Client: The target is a nuclear transport factor 2 family protein from Actinomycetes.

Target sequence: MSRGRSHTGGASHATRIAPRLSTERDLYRKKDSVTAHPAVQRAIDAANSGDTEGFLGSFTDEGAVDDWGREFRGREAIRSWSDEEFIGVDVSLAVTAVRQTGATVTVSADVGGRGFNGPSDFTFTVSGDRVSLMRITG

Starting minibinder: MSELEEIIEILEELKKIENKMFYLIWYLYKSGEPGFDKDTYKRLAKILQELKPKRYSIKKEVKKAKKAQ

A model of the two together, with the target as the first chain:
Amino acid sequence: MSRGRSHTGGASHATRIAPRLSTERDLYRKKDSVTAHPAVQRAIDAANSGDTEGFLGSFTDEGAVDDWGREFRGREAIRSWSDEEFIGVDVSLAVTAVRQTGATVTVSADVGGRGFNGPSDFTFTVSGDRVSLMRITG
Amino acid sequence: MSELEEIIEILEELKKIENKMFYLIWYLYKSGEPGFDKDTYKRLAKILQELKPKRYSIKKEVKKAKKAQ
């Protein structure tokens, strides 16, 4: 059972799945310019680059993340959540759709990393040049 | 270490187990595992996601109890 351990990481999947070189450029070409709001784009880019301070800076001072009904309001609450469940678990967001309705931008993405994996909707409420709320749903 | 702190540590281990489960069910769906279609993935993912607020609620109650000490 566990004895294949020395070869399990060698299962071609783990080694082959880290297609590092052309993937970022291909994703950039497919998704460049689809985001409707600069603050939303900054938050997504910061998350994808592991830039916690850039991510937090995208929010207003009283901004919040709502993760399936769990609210994290204010910079320190968002940081703690991000460290434990988002950037700190190497989140990746592969955007598949963007829709804007008024001050709300909904970004659908395939989420990867060491935490949740799968499709999610990130609904951003913008205020001025920052995000006041990022709500995560399925 | 107090028993309250031990509960918090156990909750952190449960979170790590949940994260591993998220990876595995997404991988099974994406790799085409027989019998593991998108509806199966969605049902399992929903169950796993519903654990997050429950763990968080327990953690909040434990921290509240610690603060009252």

Consultant: The structures and outcomes here are computed by a structural model, so they are plausible but unmeasured.

Client: What happens with p.Phe22Leu in the binder's first helix, plus p.Tyr41Asn and p.Lys52Ala in its second?

Consultant: This mutant is disfavored by the calculation. It gives up two aromatic rings and a positive charge. Neither it nor the starting design has a reliable placement on the target, so contacts cannot explain the difference. The start remains the template, meaning the best design so far, on which each mutant is built.

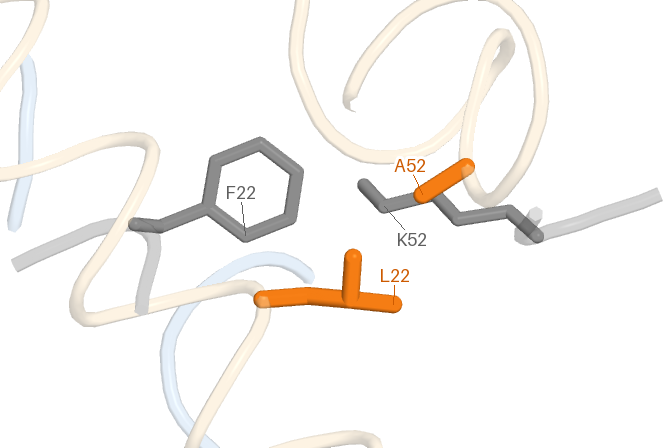
Binder mutations p.Lys52Ala and p.Phe22Leu, with old side chains in gray overlaid on new ones in orange; target residues, otherwise blue, are too distant to appear. Each close-up shows one of several predicted models, with close polar atoms joined by dashes; some don't hold up in repeat predictions, and the text doesn't count them.

Client: What about p.Ser31Arg, in the first helix?

Consultant: The predicted effect is negative. A small hydroxyl side chain becomes long and positively charged, but the binder still finds no dependable position. The template keeps Ser31.

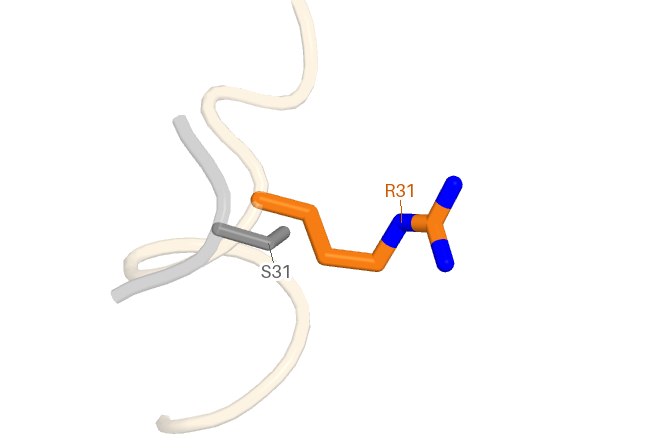
Overlay of binder mutation p.Ser31Arg, with no target residue near enough to draw.

Client: And p.Phe22Met with p.Gln49Glu, one in each helix?

Consultant: The calculation disfavors the pair. A flexible hydrophobic chain replaces a ring, and an acid replaces a neutral amide. The docking stays uncertain, and neither mutation can be blamed individually.

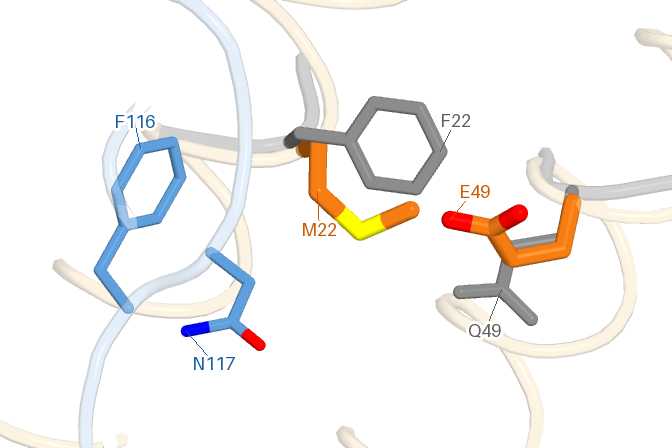
Overlay of p.Phe22Met and p.Gln49Glu, with target Phe116 and Asn117.

Client: Suppose p.Phe22Met and p.Gln49Glu come with p.Lys59Arg.

Consultant: That mutant is also disfavored relative to the template. The added mutation preserves a positive charge on the second helix while spreading it over a broader group. No trustworthy binding arrangement emerges.

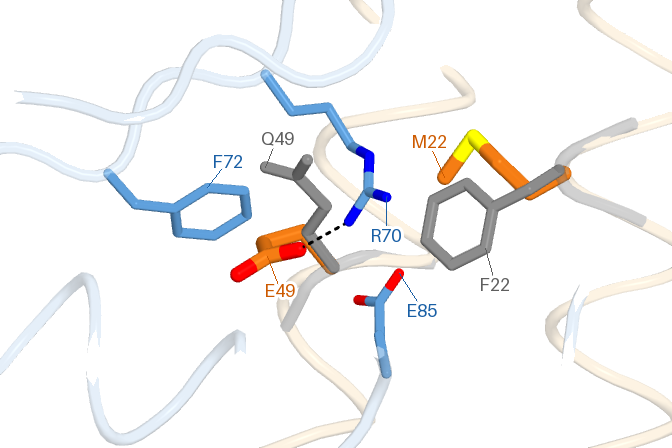
Overlay of p.Gln49Glu and p.Phe22Met, with target Arg70, Phe72 and Glu85.

Client: How do p.Lys15Arg and p.Lys52Arg fare together?

Consultant: Their predicted effect is negative. Each helix keeps its charge and gains hydrogen-bond donors, but the model cannot say which target residues they would meet. Both lysines stay.

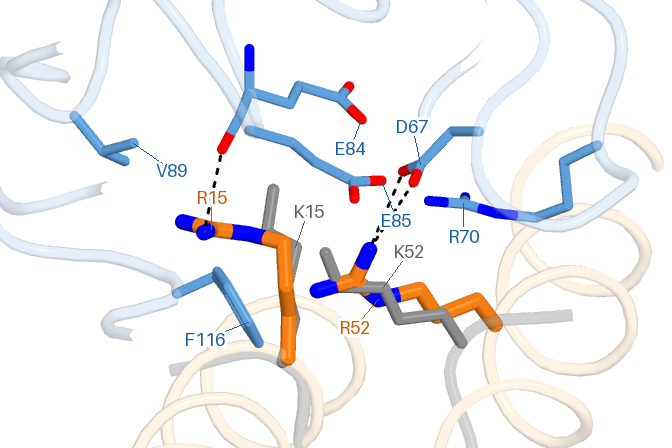
Mutations p.Lys52Arg and p.Lys15Arg, with target residues including Asp67, Arg70, Glu84 and Glu85.

Client: What of p.Phe22Tyr with p.Tyr56Leu?

Consultant: The calculation disfavors this mutant. The ring on the first helix gains a hydroxyl, while one on the second gives way to a branched aliphatic chain. With the placement unresolved, there is no interface explanation.

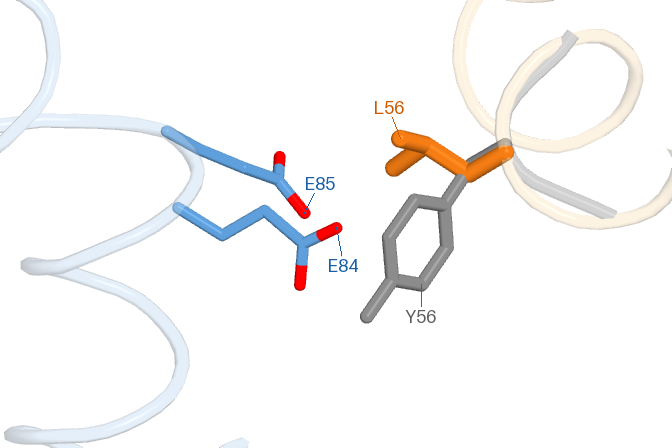
Overlay of p.Tyr56Leu, with target Glu84 and Glu85.

Client: And p.Lys15Arg, p.Lys52Gln and p.Lys59Leu?

Consultant: The combined effect is predicted to be negative. The second helix loses two positive charges and the first keeps its own. Where the binder sits remains unclear, and the template is unchanged.

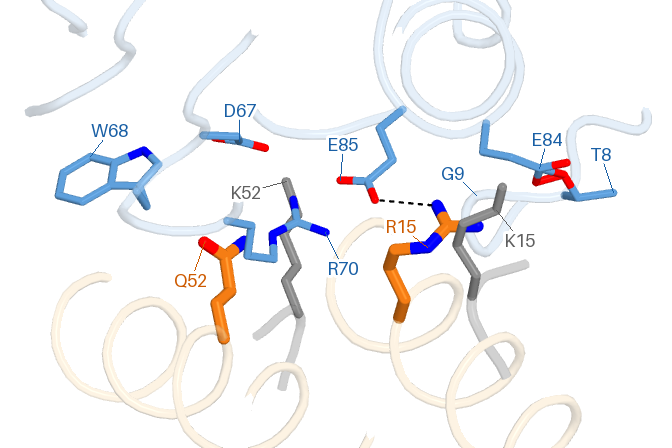
Mutations p.Lys15Arg and p.Lys52Gln, with target residues including Asp67, Trp68, Arg70, Glu84 and Glu85.

Client: How about p.Asn19Gln, p.Tyr56Phe and p.Lys59Arg?

Consultant: They are disfavored as a set. All are conservative: a longer amide on the first helix, and a lost hydroxyl and a bulkier positive group on the second. The modelled complex is too uncertain to show why they fare worse.

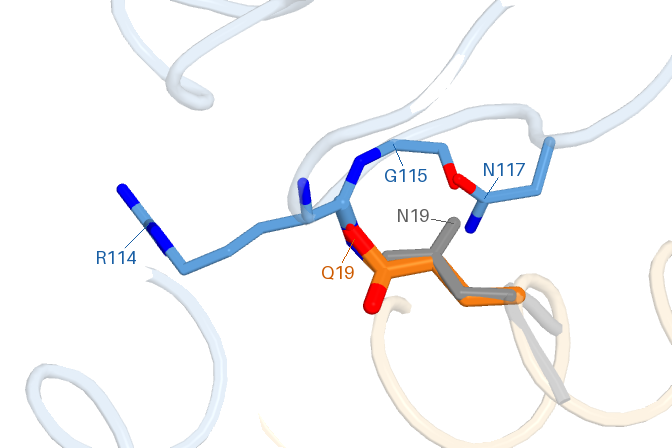
Overlay of p.Asn19Gln, with target Arg114, Gly115 and Asn117.

Client: What do p.Glu12Asp and p.Phe22Arg do?

Consultant: The predicted effect is negative. On the first helix, an acid shortens and a hydrophobic ring becomes a charged chain. There are no credible contacts to compare, and the starting design is still the template.

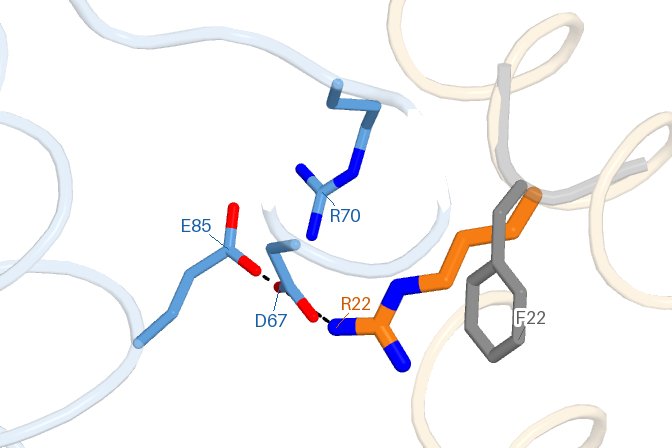
Overlay of p.Phe22Arg, with target Asp67, Arg70 and Glu85.

Client: What about p.Lys38Phe, in the second helix?

Consultant: This mutant is favored by the calculation and becomes the template. With Lys38 the binder has no reliable placement; with Phe38 it has one, and the new ring rests against target Pro119. Aromatic faces pair well with proline rings, so a reasonable inference is that phenylalanine supplies a nonpolar anchor that flexible, charged lysine does not.

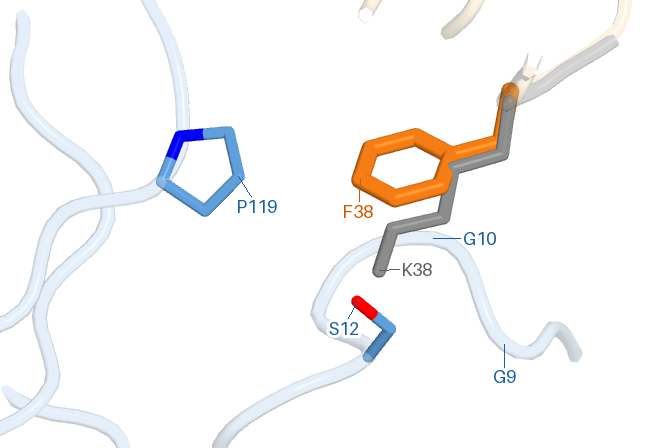
Overlay of p.Lys38Phe, with target Gly9, Gly10, Ser12 and Pro119.

Client: And p.Pro53Gln, further along that helix?

Consultant: The predicted effect is positive, so Gln53 joins the template. Binder Pro53 only grazes target Arg70, whereas glutamine lies against it. Elsewhere, binder Lys52 gains a salt bridge to target Asp67, binder Tyr56 meets target Arg70, and binder Trp26 meets target Asp110. Binder Gln49 loses touch with target Phe116.

Proline lacks the backbone hydrogen needed for regular helical bonding. Replacing it may let this stretch fit the target's strand better, which would account for its neighbors' gains.

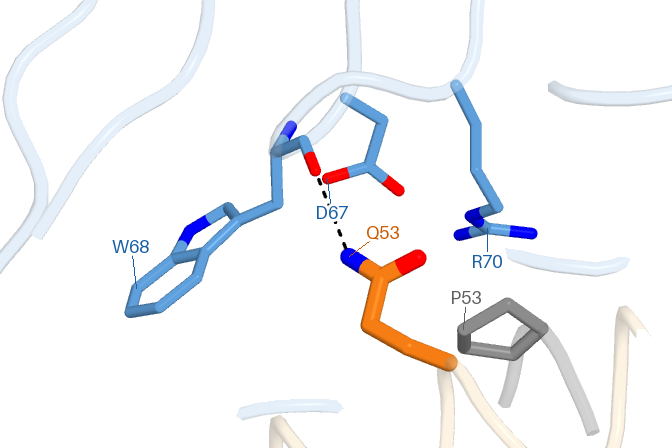
Mutation p.Pro53Gln, with target Asp67, Trp68 and Arg70.

Client: What happens with p.Lys15Glu and p.Tyr27Phe, both in the first helix?

Consultant: The calculation strongly disfavors them, and neither is kept. In the template, binder Lys15 forms a salt bridge with target Glu84 and a hydrogen bond to its backbone. Glu15 makes neither and hardly reaches that residue. Binder Trp26 and Lys52 also lose their respective contacts with target Asp110 and Asp67, while binder Glu12 is no longer close to target Glu84.

Binder position 27 has no lasting contact with either ring. Reversing the charge beside a target acid is therefore the likelier cause, although the mutations are not separated.

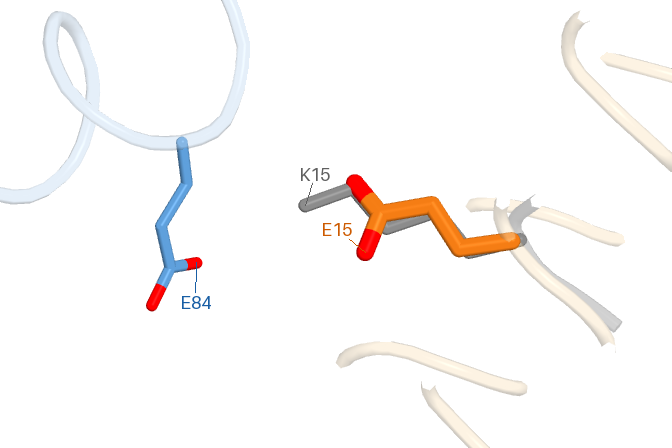
Mutation p.Lys15Glu, with target Glu84.

Client: How does p.Gln49His, in the second helix, fare?

Consultant: Its predicted effect is strongly negative, so Gln49 stays. The glutamine leans on target Trp68. Histidine keeps that contact and adds target Phe116, but the salt bridge from binder Lys52 to target Asp67 disappears. The rigid ring may shift the local fit, though these contacts do not fully explain so large a drop. Touching more of the target is not necessarily an improvement.

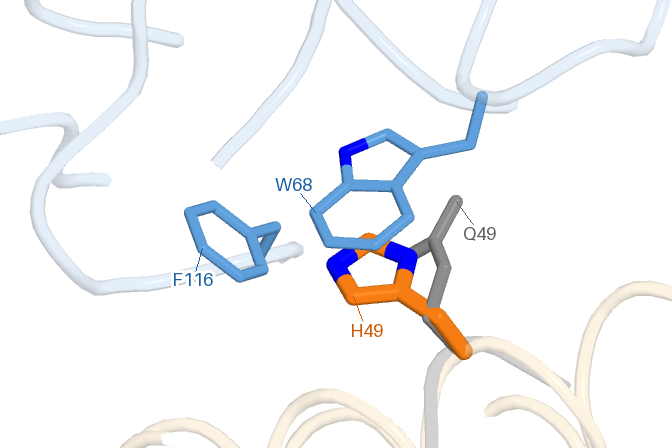
Overlay of p.Gln49His, with target Trp68 and Phe116.

Client: What about p.Met21Gly and p.Tyr23Val in the first helix, with p.Tyr41Trp in the second?

Consultant: The calculation favors this mutant, and all three mutations enter the template. Binder Tyr41 touches target Pro119 and hydrogen-bonds to the backbone of target Asn117. Trp41 gives up that bond but spreads across target Phe116, Gly118 and Pro119. Binder position 23 switches from target Asn117 to Arg114 on becoming valine, while position 21 makes no persistent contact before or after.

The broader ring plausibly covers this target loop better, but no single mutation can take the credit. The gain comes even though binder Trp26 parts from target Asp110 and binder Lys52 from target Asp67, so losing that salt bridge is not always decisive.

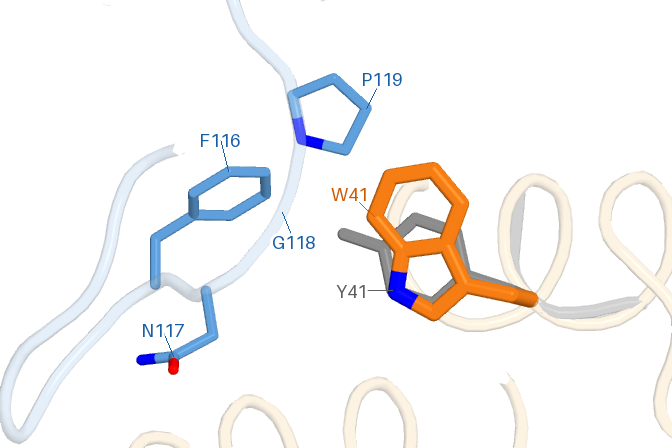
Overlay of p.Tyr41Trp, with target Phe116, Asn117, Gly118 and Pro119.

Client: And p.Lys15Arg with p.Asn19Gln, a turn apart on the first helix?

Consultant: The predicted effect is positive, and both are carried forward. In the current template, binder Lys15 only brushes target Glu84. Arg15 lies against it, forms a salt bridge and hydrogen-bonds to its backbone. Binder Gln19 retains the asparagine's contact with target Gly115 and also bonds to the backbone of target Glu84. Longer reach probably helps, though their contributions are not isolated.

Binder Lys52 regains target Asp67, and binder Arg55 forms a salt bridge with target Glu85 while nearing the like-charged target Arg70. Binder Phe22 loses contact with target Gly115. Both mutations also occur in disfavored mutants above, which suggests that their value depends on the accompanying mutations or on an already anchored binder.

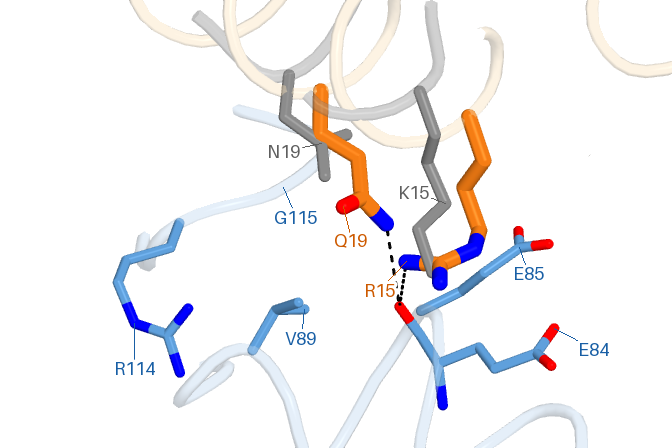
Mutations p.Asn19Gln and p.Lys15Arg, with target Glu84, Glu85, Val89, Arg114 and Gly115.

Client: What does p.Glu12Lys do, in the first helix?

Consultant: The predicted effect is about neutral, so the template keeps Glu12. That acid sits near target Glu84, a potentially repulsive pairing. Lysine removes it but finds no stable partner. Meanwhile, binder Trp41 loses target Phe116, and binder Tyr56 loses its hydrogen bond to the backbone of target Glu71. These changes may cancel, or the repulsion may matter little.

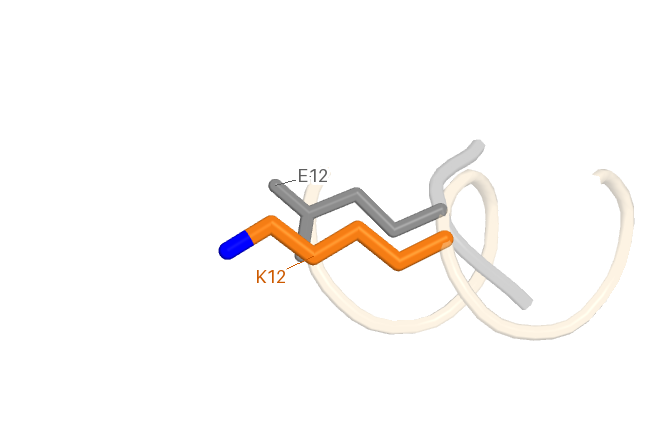
Binder mutation p.Glu12Lys, with no target residue near enough to draw.

Client: Which design comes out best overall?

Consultant: The one carrying p.Lys15Arg, p.Asn19Gln, p.Met21Gly, p.Tyr23Val, p.Lys38Phe, p.Tyr41Trp and p.Pro53Gln. It is strongly favored over the start, and its interface is predicted with confidence.

Final sequence: MSELEEIIEILEELRKIEQKGFVLIWYLYKSGEPGFDFDTWKRLAKILQELKQKRYSIKKEVKKAKKAQ

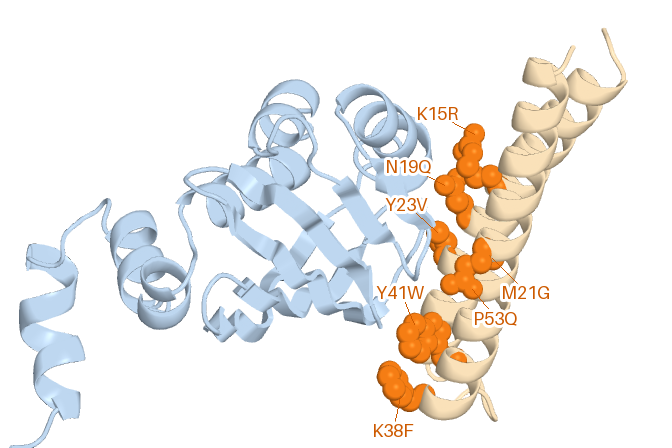
The whole final complex, with the target pale blue, the binder pale orange and side chains that differ from the start as orange spheres.

Client: So what does this target want from a binder?

Consultant: The predictions favor aromatic cover for the target loop from Phe116 to Pro119. Binder Phe38 has the clearest individual support, and Phe22, Trp26 and Trp41 share that surface, with Val23 against nearby target Arg114.

At the target's acidic helix, they favor long hydrogen-bond donors and positive charges: binder Arg15 and Gln19 at target Glu84, and binder Lys52 and Arg55 at target Glu85. Binder Lys52 also pairs with target Asp67.

Along the target stretch from Trp68 to Phe72, they favor glutamine at binder positions 49 and 53. Gln49 rests on target Trp68, while Gln53 bonds to that residue's backbone and lies against target Arg70. Binder Tyr56 adds a ring against target Arg70 and Phe72, and a hydrogen bond to the backbone of target Glu71.

In the binder, the predictions argue against lysine at 38, proline at 53, histidine at 49 and probably an acid at 15. Reversing the charge at 12 brings no clear predicted benefit.